# Reshaping a nanobody against a DUF3299 protein

The nanobody covers a mixed surface on its target, a DUF3299 domain-containing protein from Sphingomonadaceae. Strands there display methionine, valine, leucine and phenylalanine alongside charged side chains, while loops add further leucines, histidines and other polar groups.

Target sequence: MRVAGWMMPLENSSRQSHFVLLAYPPGCPFHLHALPNQFIEVRTSQPIAVEERRAITLTGTLRLTGQDESGIFYRLVNARQIDS

Starting nanobody: DVQLVESGGGLVQPGGSLRLSCAASGRAFILLAMGWFRQAPGKEREFVVAIKPLSEPDDAVSLEGRFTISRDNAKNTVYLQINSLRPEDTAVYYCASVFLIRRPTITSESDVDYWGQGTLVTVSS

This is the structural model for those sequences.
Amino acid sequence: MRVAGWMMPLENSSRQSHFVLLAYPPGCPFHLHALPNQFIEVRTSQPIAVEERRAITLTGTLRLTGQDESGIFYRLVNARQIDS
Amino acid sequence: DVQLVESGGGLVQPGGSLRLSCAASGRAFILLAMGWFRQAPGKEREFVVAIKPLSEPDDAVSLEGRFTISRDNAKNTVYLQINSLRPEDTAVYYCASVFLIRRPTITSESDVDYWGQGTLVTVSS
Repeated sequence: MRVAGWMMPLENSSRQSHFVLLAYPPGCPFHLHALPNQFIEVRTSQPIAVEERRAITLTGTLRLTGQDESGIFYRLVNARQIDS
Repeated sequence: DVQLVESGGGLVQPGGSLRLSCAASGRAFILLAMGWFRQAPGKEREFVVAIKPLSEPDDAVSLEGRFTISRDNAKNTVYLQINSLRPEDTAVYYCASVFLIRRPTITSESDVDYWGQGTLVTVSS
């Protein structure tokens, strides 16, 4: 599975193993009320550098992790960055 | 929107252990960053520990080896395990939360959108 998006870090580190991939840049005024189905949880096999100013492209295995009235939650596992 | 109710406070002896619980009402619990703060008598409320949104039971976080935060997403509950209790741990403990869209983590009071009413922990001297 190949996906692209904008990193929202979940860790207090310059390198991230657990973050969210958004379909839009963080802080976009048109997406201030983003729903869960507009992001993917990402868990990487190796930490990757924080990148908040441009989109990144990842590969990995997509898994369904949950569902509620707000939408369906997906996780990309064993993710790695394939752009630079 | 989100209501937080703490429980599990009480009187304990030094060296003892206590587990606090925080039940969250509302939707999308897994998208909440959760944390614990405490306020000792005559002091400002201070940050204790936090756990990020989208975490699993294996993602429990420990502070100084004495404070461990964990969450059970199936029960919409976050826990604070406090070990080796000392008299200086006496405080009102507050559950805190924020949706990841606002803040992906909690490190200070300014990050918090939702507070519980607090539960008192008293460690005898």

Every structure and outcome here is a computed prediction, untested by experiment. Each step makes one or more replacements in the parent, the best design so far. Numbering runs sequentially along each chain rather than following an antibody scheme, and residues belong to the binder unless marked as the target's.

At the start, I30 and L31 in CDR1 rest against target F73. CDR2 covers target L10 and makes salt bridges with target E11, R43 and R75, while CDR3 reaches target M8 and the target loop from L32 to A34.

## Step 1: R27Y, L31K, L54D, T105G

These replacements are predicted to render the binder less potent at binding the target. In the parent, L31 lies against target F39 and F73, and L54 against target F39 and E41, whereas R27 and T105 are peripheral. The variant cannot be placed reliably, but putting charges against aromatic surface probably costs favorable hydration. The parent stays.

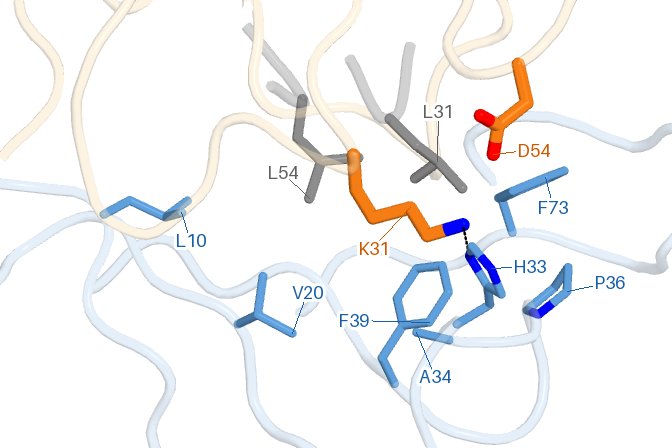
L31K and L54D, with old side chains gray, new ones orange and target residues, including F39 and F73, blue. Each close-up shows one of several predicted models, with close polar atoms joined by dashes; the description keeps to bonds found in a majority of the models.

## Step 2: R27N, L32H, I101T, D113E

This set seems to enhance predicted affinity and becomes the parent. I101 pressed against target L32, H33 and A34; the smaller, polar threonine only brushes target M8, L22 and F39. Position 27 still grazes target E69, and positions 32 and 113 make no lasting contact.

Elsewhere, L54 gains target F73 and E56 pairs with target R43, while I30 leaves target F73 and K52 loses its salt bridge to target E11 and its packing on target H18. No single replacement can be credited for this redistribution.

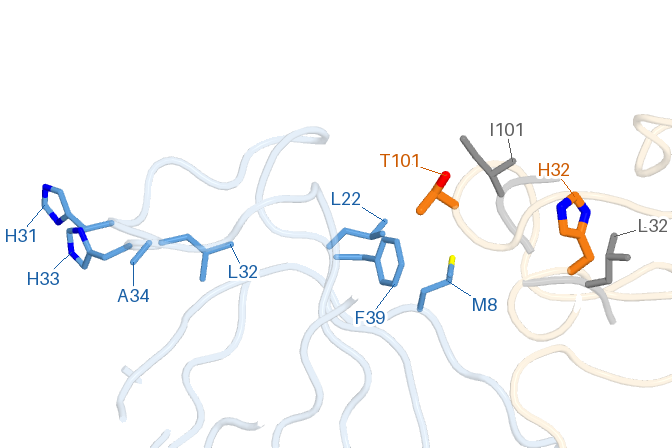
I101T and L32H, shown with target M8, L22, L32, H33, A34 and F39.

## Step 3: N27D, A28Q, P53M

Under these replacements, the interface is expected to become neither stronger nor weaker, so the parent stays. M53 keeps proline's contact with target L10 and adds target M8. Q28 remains marginal, and D27 loses a faint contact with target E69. The pose shifts, with I30 taking over from L31 on target F73, so gains and losses may cancel.

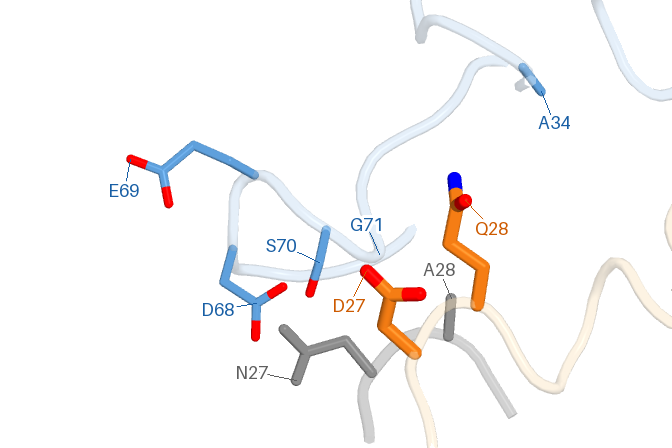
A28Q and N27D, shown with target A34 and D68 through G71.

## Step 4: N27H, K52P, E56F

This combination renders the binder less potent in the prediction and is dropped. The parent's K52 hydrogen-bonds to the backbone of target L10, E56 pairs with target R43, and N27 contributes little contact. No dependable pose emerges, but proline cannot donate that hydrogen bond, nor can phenylalanine form a salt bridge.

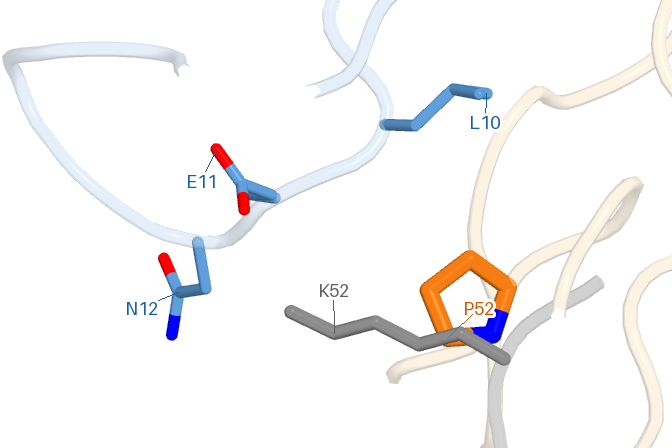
K52P, shown with target L10, E11 and N12.

## Step 5: L100W

L100W seems to diminish predicted affinity, so leucine stays. L100 sits against target M8, V20 and F39, and with tryptophan the binding geometry becomes uncertain. Both side chains are hydrophobic, which suggests that the large, rigid indole is the wrong size or shape for this patch.

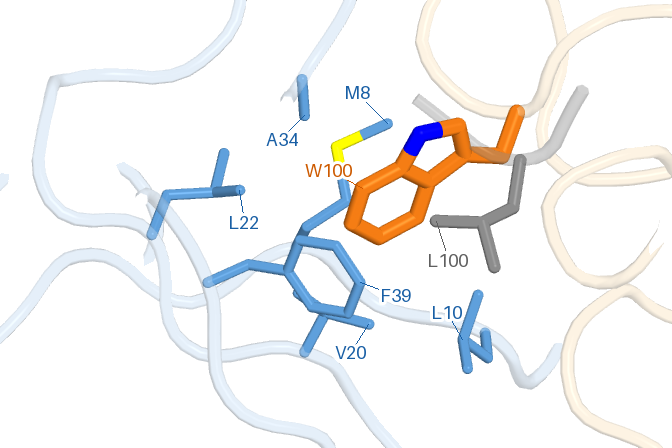
L100W, shown with target M8, V20 and F39.

## Step 6: P53W, L100I, T101S

Under this set, the modelled interface becomes much weaker, and the parent is kept. P53 had rested on target L10, L100 on target M8, V20 and F39, and T101 lightly beside it. Tryptophan's bulk or isoleucine's branching might disturb that fit, but without a credible pose the cause remains open.

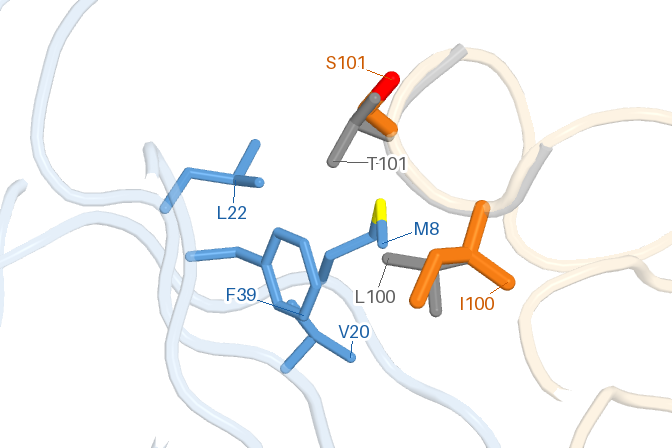
L100I and T101S laid onto the parent's pose, with target M8, V20, L22 and F39.

## Step 7: L100V, S108K, Y114F

These replacements are predicted to render the binder far more potent, and all are carried forward. Valine gives up leucine's close packing, only skimming target M8, L10 and V20. Meanwhile N27 gains a hydrogen bond to target S70, I30 returns to target F73, and R102 settles against target L32.

A smaller residue at 100 may let the surrounding loops seat better. Positions 108 and 114 make no steady contact before or after, but could contribute indirectly.

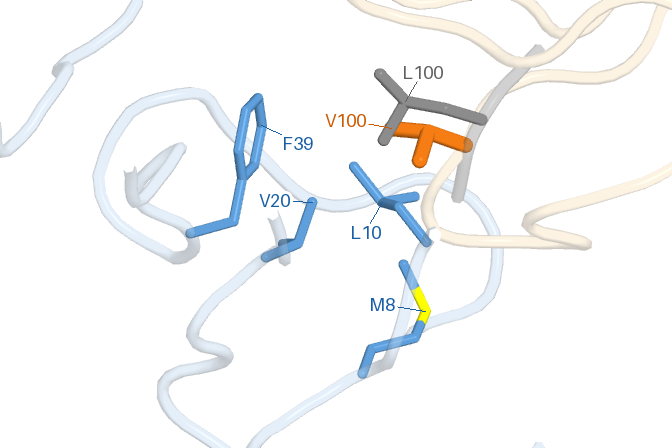
L100V, shown with target M8, L10, V20 and F39.

## Step 8: A28I, F29Q, S55D, V100Y

This set seems to diminish predicted affinity sharply and is discarded. In the parent, A28, F29 and S55 graze target G71, Q67 and R43, respectively, and V100 is also lightly engaged. Light contact need not mean spare room: tyrosine may crowd the surface near target M8 and V20, though the variant's placement is unresolved.

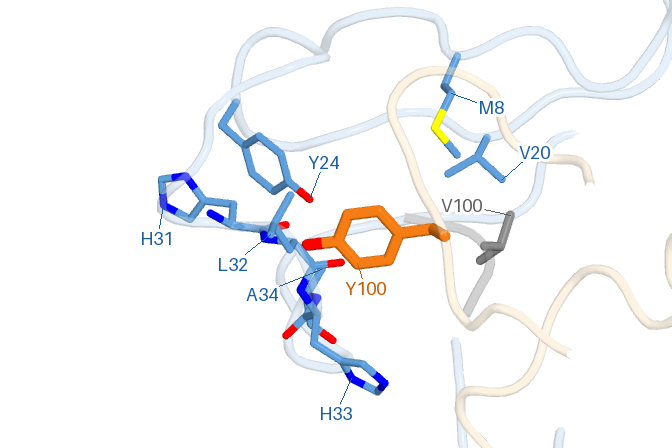
V100Y laid onto the parent's pose, with target M8, V20, Y24 and H31 through A34.

## Step 9: L54V

Under L54V, the interface is expected to become much weaker, so leucine stays. L54 lies against target E41 and F73 while its backbone hydrogen-bonds to target R43. Valine yields no trustworthy pose. Shorter and branched closer to the backbone, it probably cannot satisfy both the packing and the hydrogen bond.

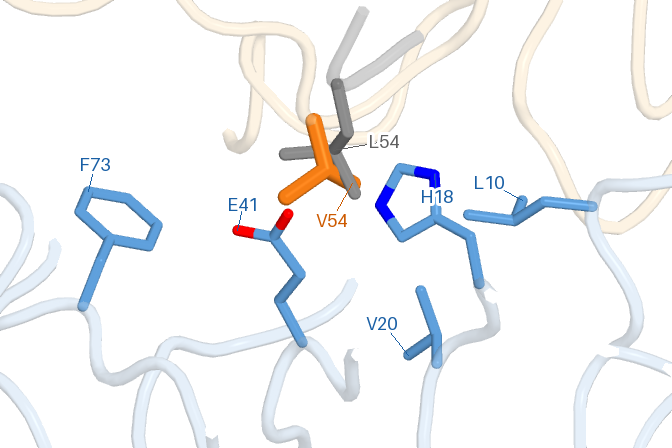
L54V, shown with target V20, E41 and F73.

## Step 10: I30L, F99I, V100Y

This combination renders the binder far less potent in the prediction and is dropped. The parent sets I30 against target F73 and F99 against target H33. The replacements reshape the first contact, remove the aromatic ring from the second and enlarge the lightly engaged V100. With no settled pose, any could be responsible.

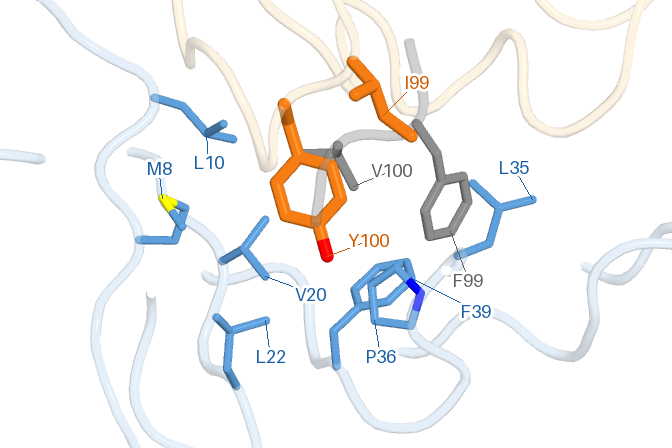
V100Y and F99I, shown with target M8, V20, L22 and F39.

## Step 11: N27D, I30L, S55K

These replacements seem to diminish computed affinity greatly, and the parent stays. N27 had hydrogen-bonded to target S70, and aspartate lacks its donor group. I30L alters a partner of target F73, while S55K brings positive charge near target R43. These are only possible causes, since the variant has no well-defined pose.

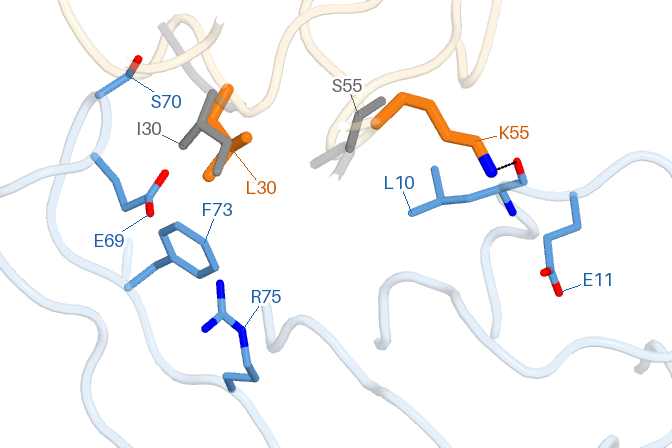
I30L and S55K, shown with target E11, S70, F73 and R75.

## Step 12: K52Y

K52Y is predicted to render the binder far less potent and is discarded. In this parent, K52 only brushes target L10 and E11, and the tyrosine variant cannot be positioned reliably, so contacts do not explain the size of the loss. Lysine's flexibility or its charge near target E11 may matter.

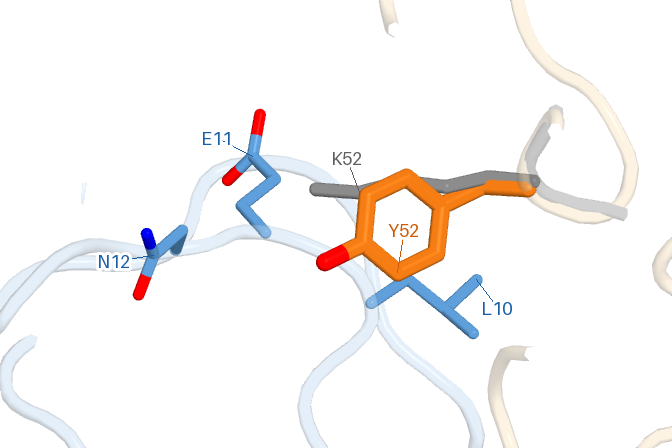
K52Y laid onto the parent's pose, with target L10, E11 and N12.

## Step 13: F29S, K52V, S55D, F99D

Under this set, the modelled interface becomes much weaker, leaving no clear pose, and the parent is kept. F29, K52 and S55 had made glancing contacts, while F99 rested on target H33. Removing two aromatic rings and shifting the charge negative may cost both packing and electrostatic fit.

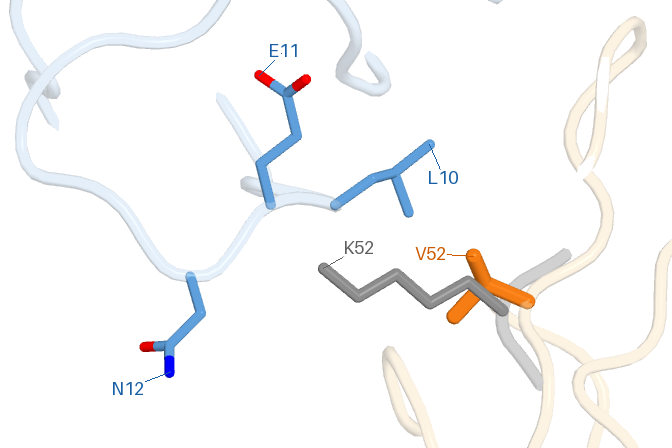
K52V laid onto the parent's pose, with target L10, E11 and N12.

## Step 14: I30L

I30L seems to diminish predicted affinity steeply, so isoleucine stays. Leucine still meets target F73, but hydrogen bonds vanish elsewhere: N27 to target S70, T101 to the backbone of target A34, and the backbone link between R102 and target L32. Moving one methyl branch apparently changes how both CDR1 and CDR3 sit. This replacement may also account for the losses in steps 10 and 11.

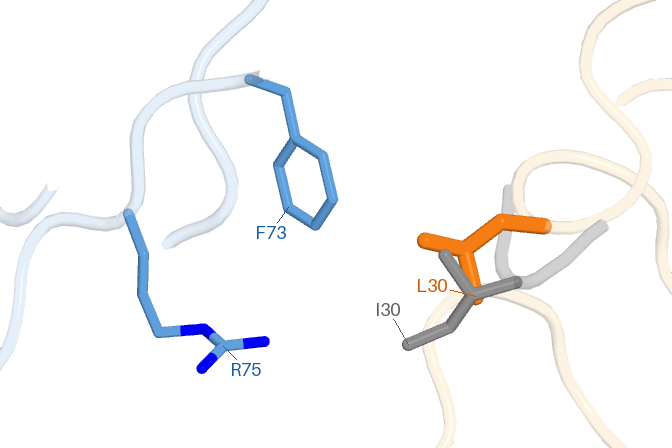
I30L, shown with target F73 and R75.

## Step 15: N27S, L31F, P53R, L54R

Under these replacements, the interface is expected to become much weaker, and the parent stays. Arginines replace the nonpolar partners of target L10 and F73, L31 grows beside target F39, and N27 shortens beside target S70. No convincing pose results; burying bulky, charged side chains is a plausible cause.

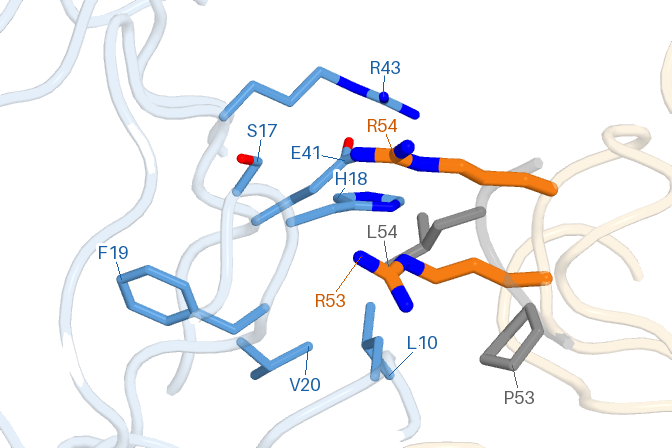
L54R and P53R laid onto the parent's pose, with target L10, H18, V20, E41 and R43.

## Step 16: I30W, L31I, L54F, P104K

This set is predicted to render the binder far less potent and is dropped. W30 keeps target F73 and adds target G66, I31 retains leucine's partners, and F54 leaves target F73 to spread over target L10, H18, V20, F39 and E41. K104 trades target M8 for target L10 and a hydrogen bond to the backbone of target P9.

Although A28 also gains contacts, N27 loses its bond to target S70, P53 leaves target L10, and E56 parts from target R43. The broader packing apparently fails to repay what it displaces.

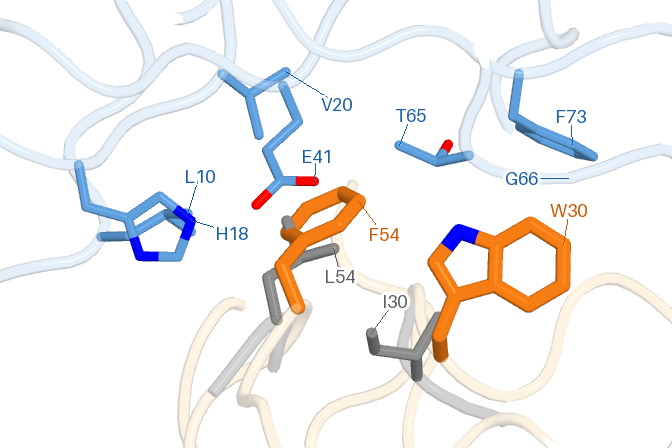
L54F and I30W, shown with target L10, H18, V20, E41, G66 and F73.

## Step 17: L54Q, V100M, R102G

These replacements seem to diminish computed affinity greatly and are discarded. Glutamine puts a polar group where L54 met target E41 and F73, and methionine lengthens the lightly engaged V100. Glycine removes the side chain lying on target L32 and may loosen the backbone bond there. The pose is too uncertain to separate these effects.

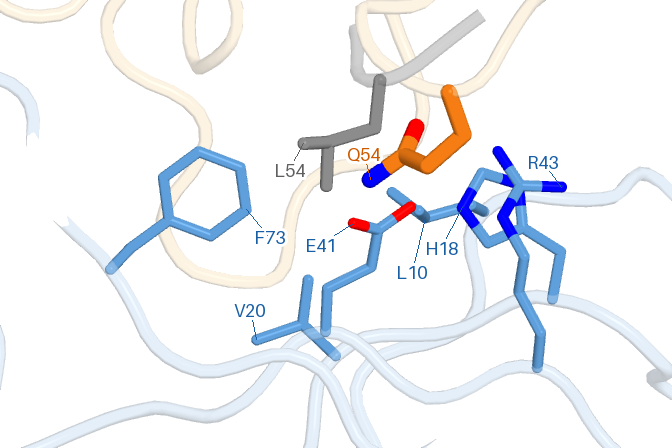
L54Q laid onto the parent's pose, with target E41, R43 and F73.

## Step 18: A28D

Under A28D, the interface is predicted to become stronger, and the replacement is kept. Alanine grazed target G71; aspartate instead lightly touches target H33 and Q67. A carboxylate may suit these polar neighbors, but such faint contacts do not fully explain the gain.

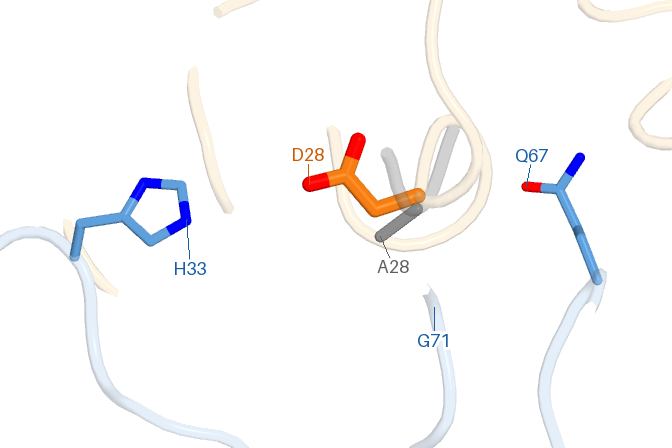
A28D, shown with target H33, Q67 and G71.

## The resulting design

The best design carries R27N, A28D, L32H, L100V, I101T, S108K, D113E and Y114F. It is predicted to bind far better than the start, with moderate confidence in the modelled interface.

Its sequence: DVQLVESGGGLVQPGGSLRLSCAASGNDFILHAMGWFRQAPGKEREFVVAIKPLSEPDDAVSLEGRFTISRDNAKNTVYLQINSLRPEDTAVYYCASVFVTRRPTITKESDVEFWGQGTLVTVSS

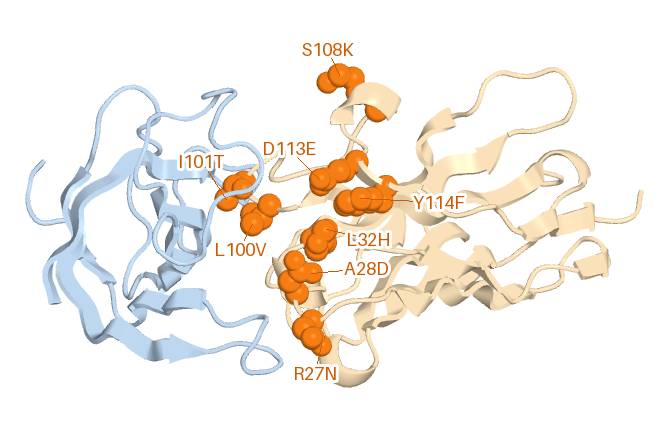
The whole complex, with the target pale blue, the binder pale orange and side chains that differ from the start as orange spheres.

## What this target wants

The predictions favor a closely fitted aliphatic center: I30 and L31 on target F73, L31 also on target F39, P53 on target L10, and L54 on target E41 and F73. Shape matters, since even I30L or L54V alone is very costly.

In CDR3, they favor compact residues at 100 and 101, although both arrived with other replacements. T101 ends up against target L22, A34 and F39, hydrogen-bonding to the backbone of target L32 and A34. Around it, aromatic F99 covers target H33 and F39, R102 holds target L32, and P104 meets target M8.

At the rim, they favor polar partners: N27 for target D68 and S70, K52 for target H18, E56 for target R43, and aspartate at 28. Target Q67 hydrogen-bonds with the CDR1 backbone and with framework N73 and N76.

The predictions disfavor large aromatics at 52 and 100 and, on the less direct evidence of combined replacements, charges at 31, 53 and 54. They also argue against adding bulk at the expense of the surrounding hydrogen bonds and salt bridge.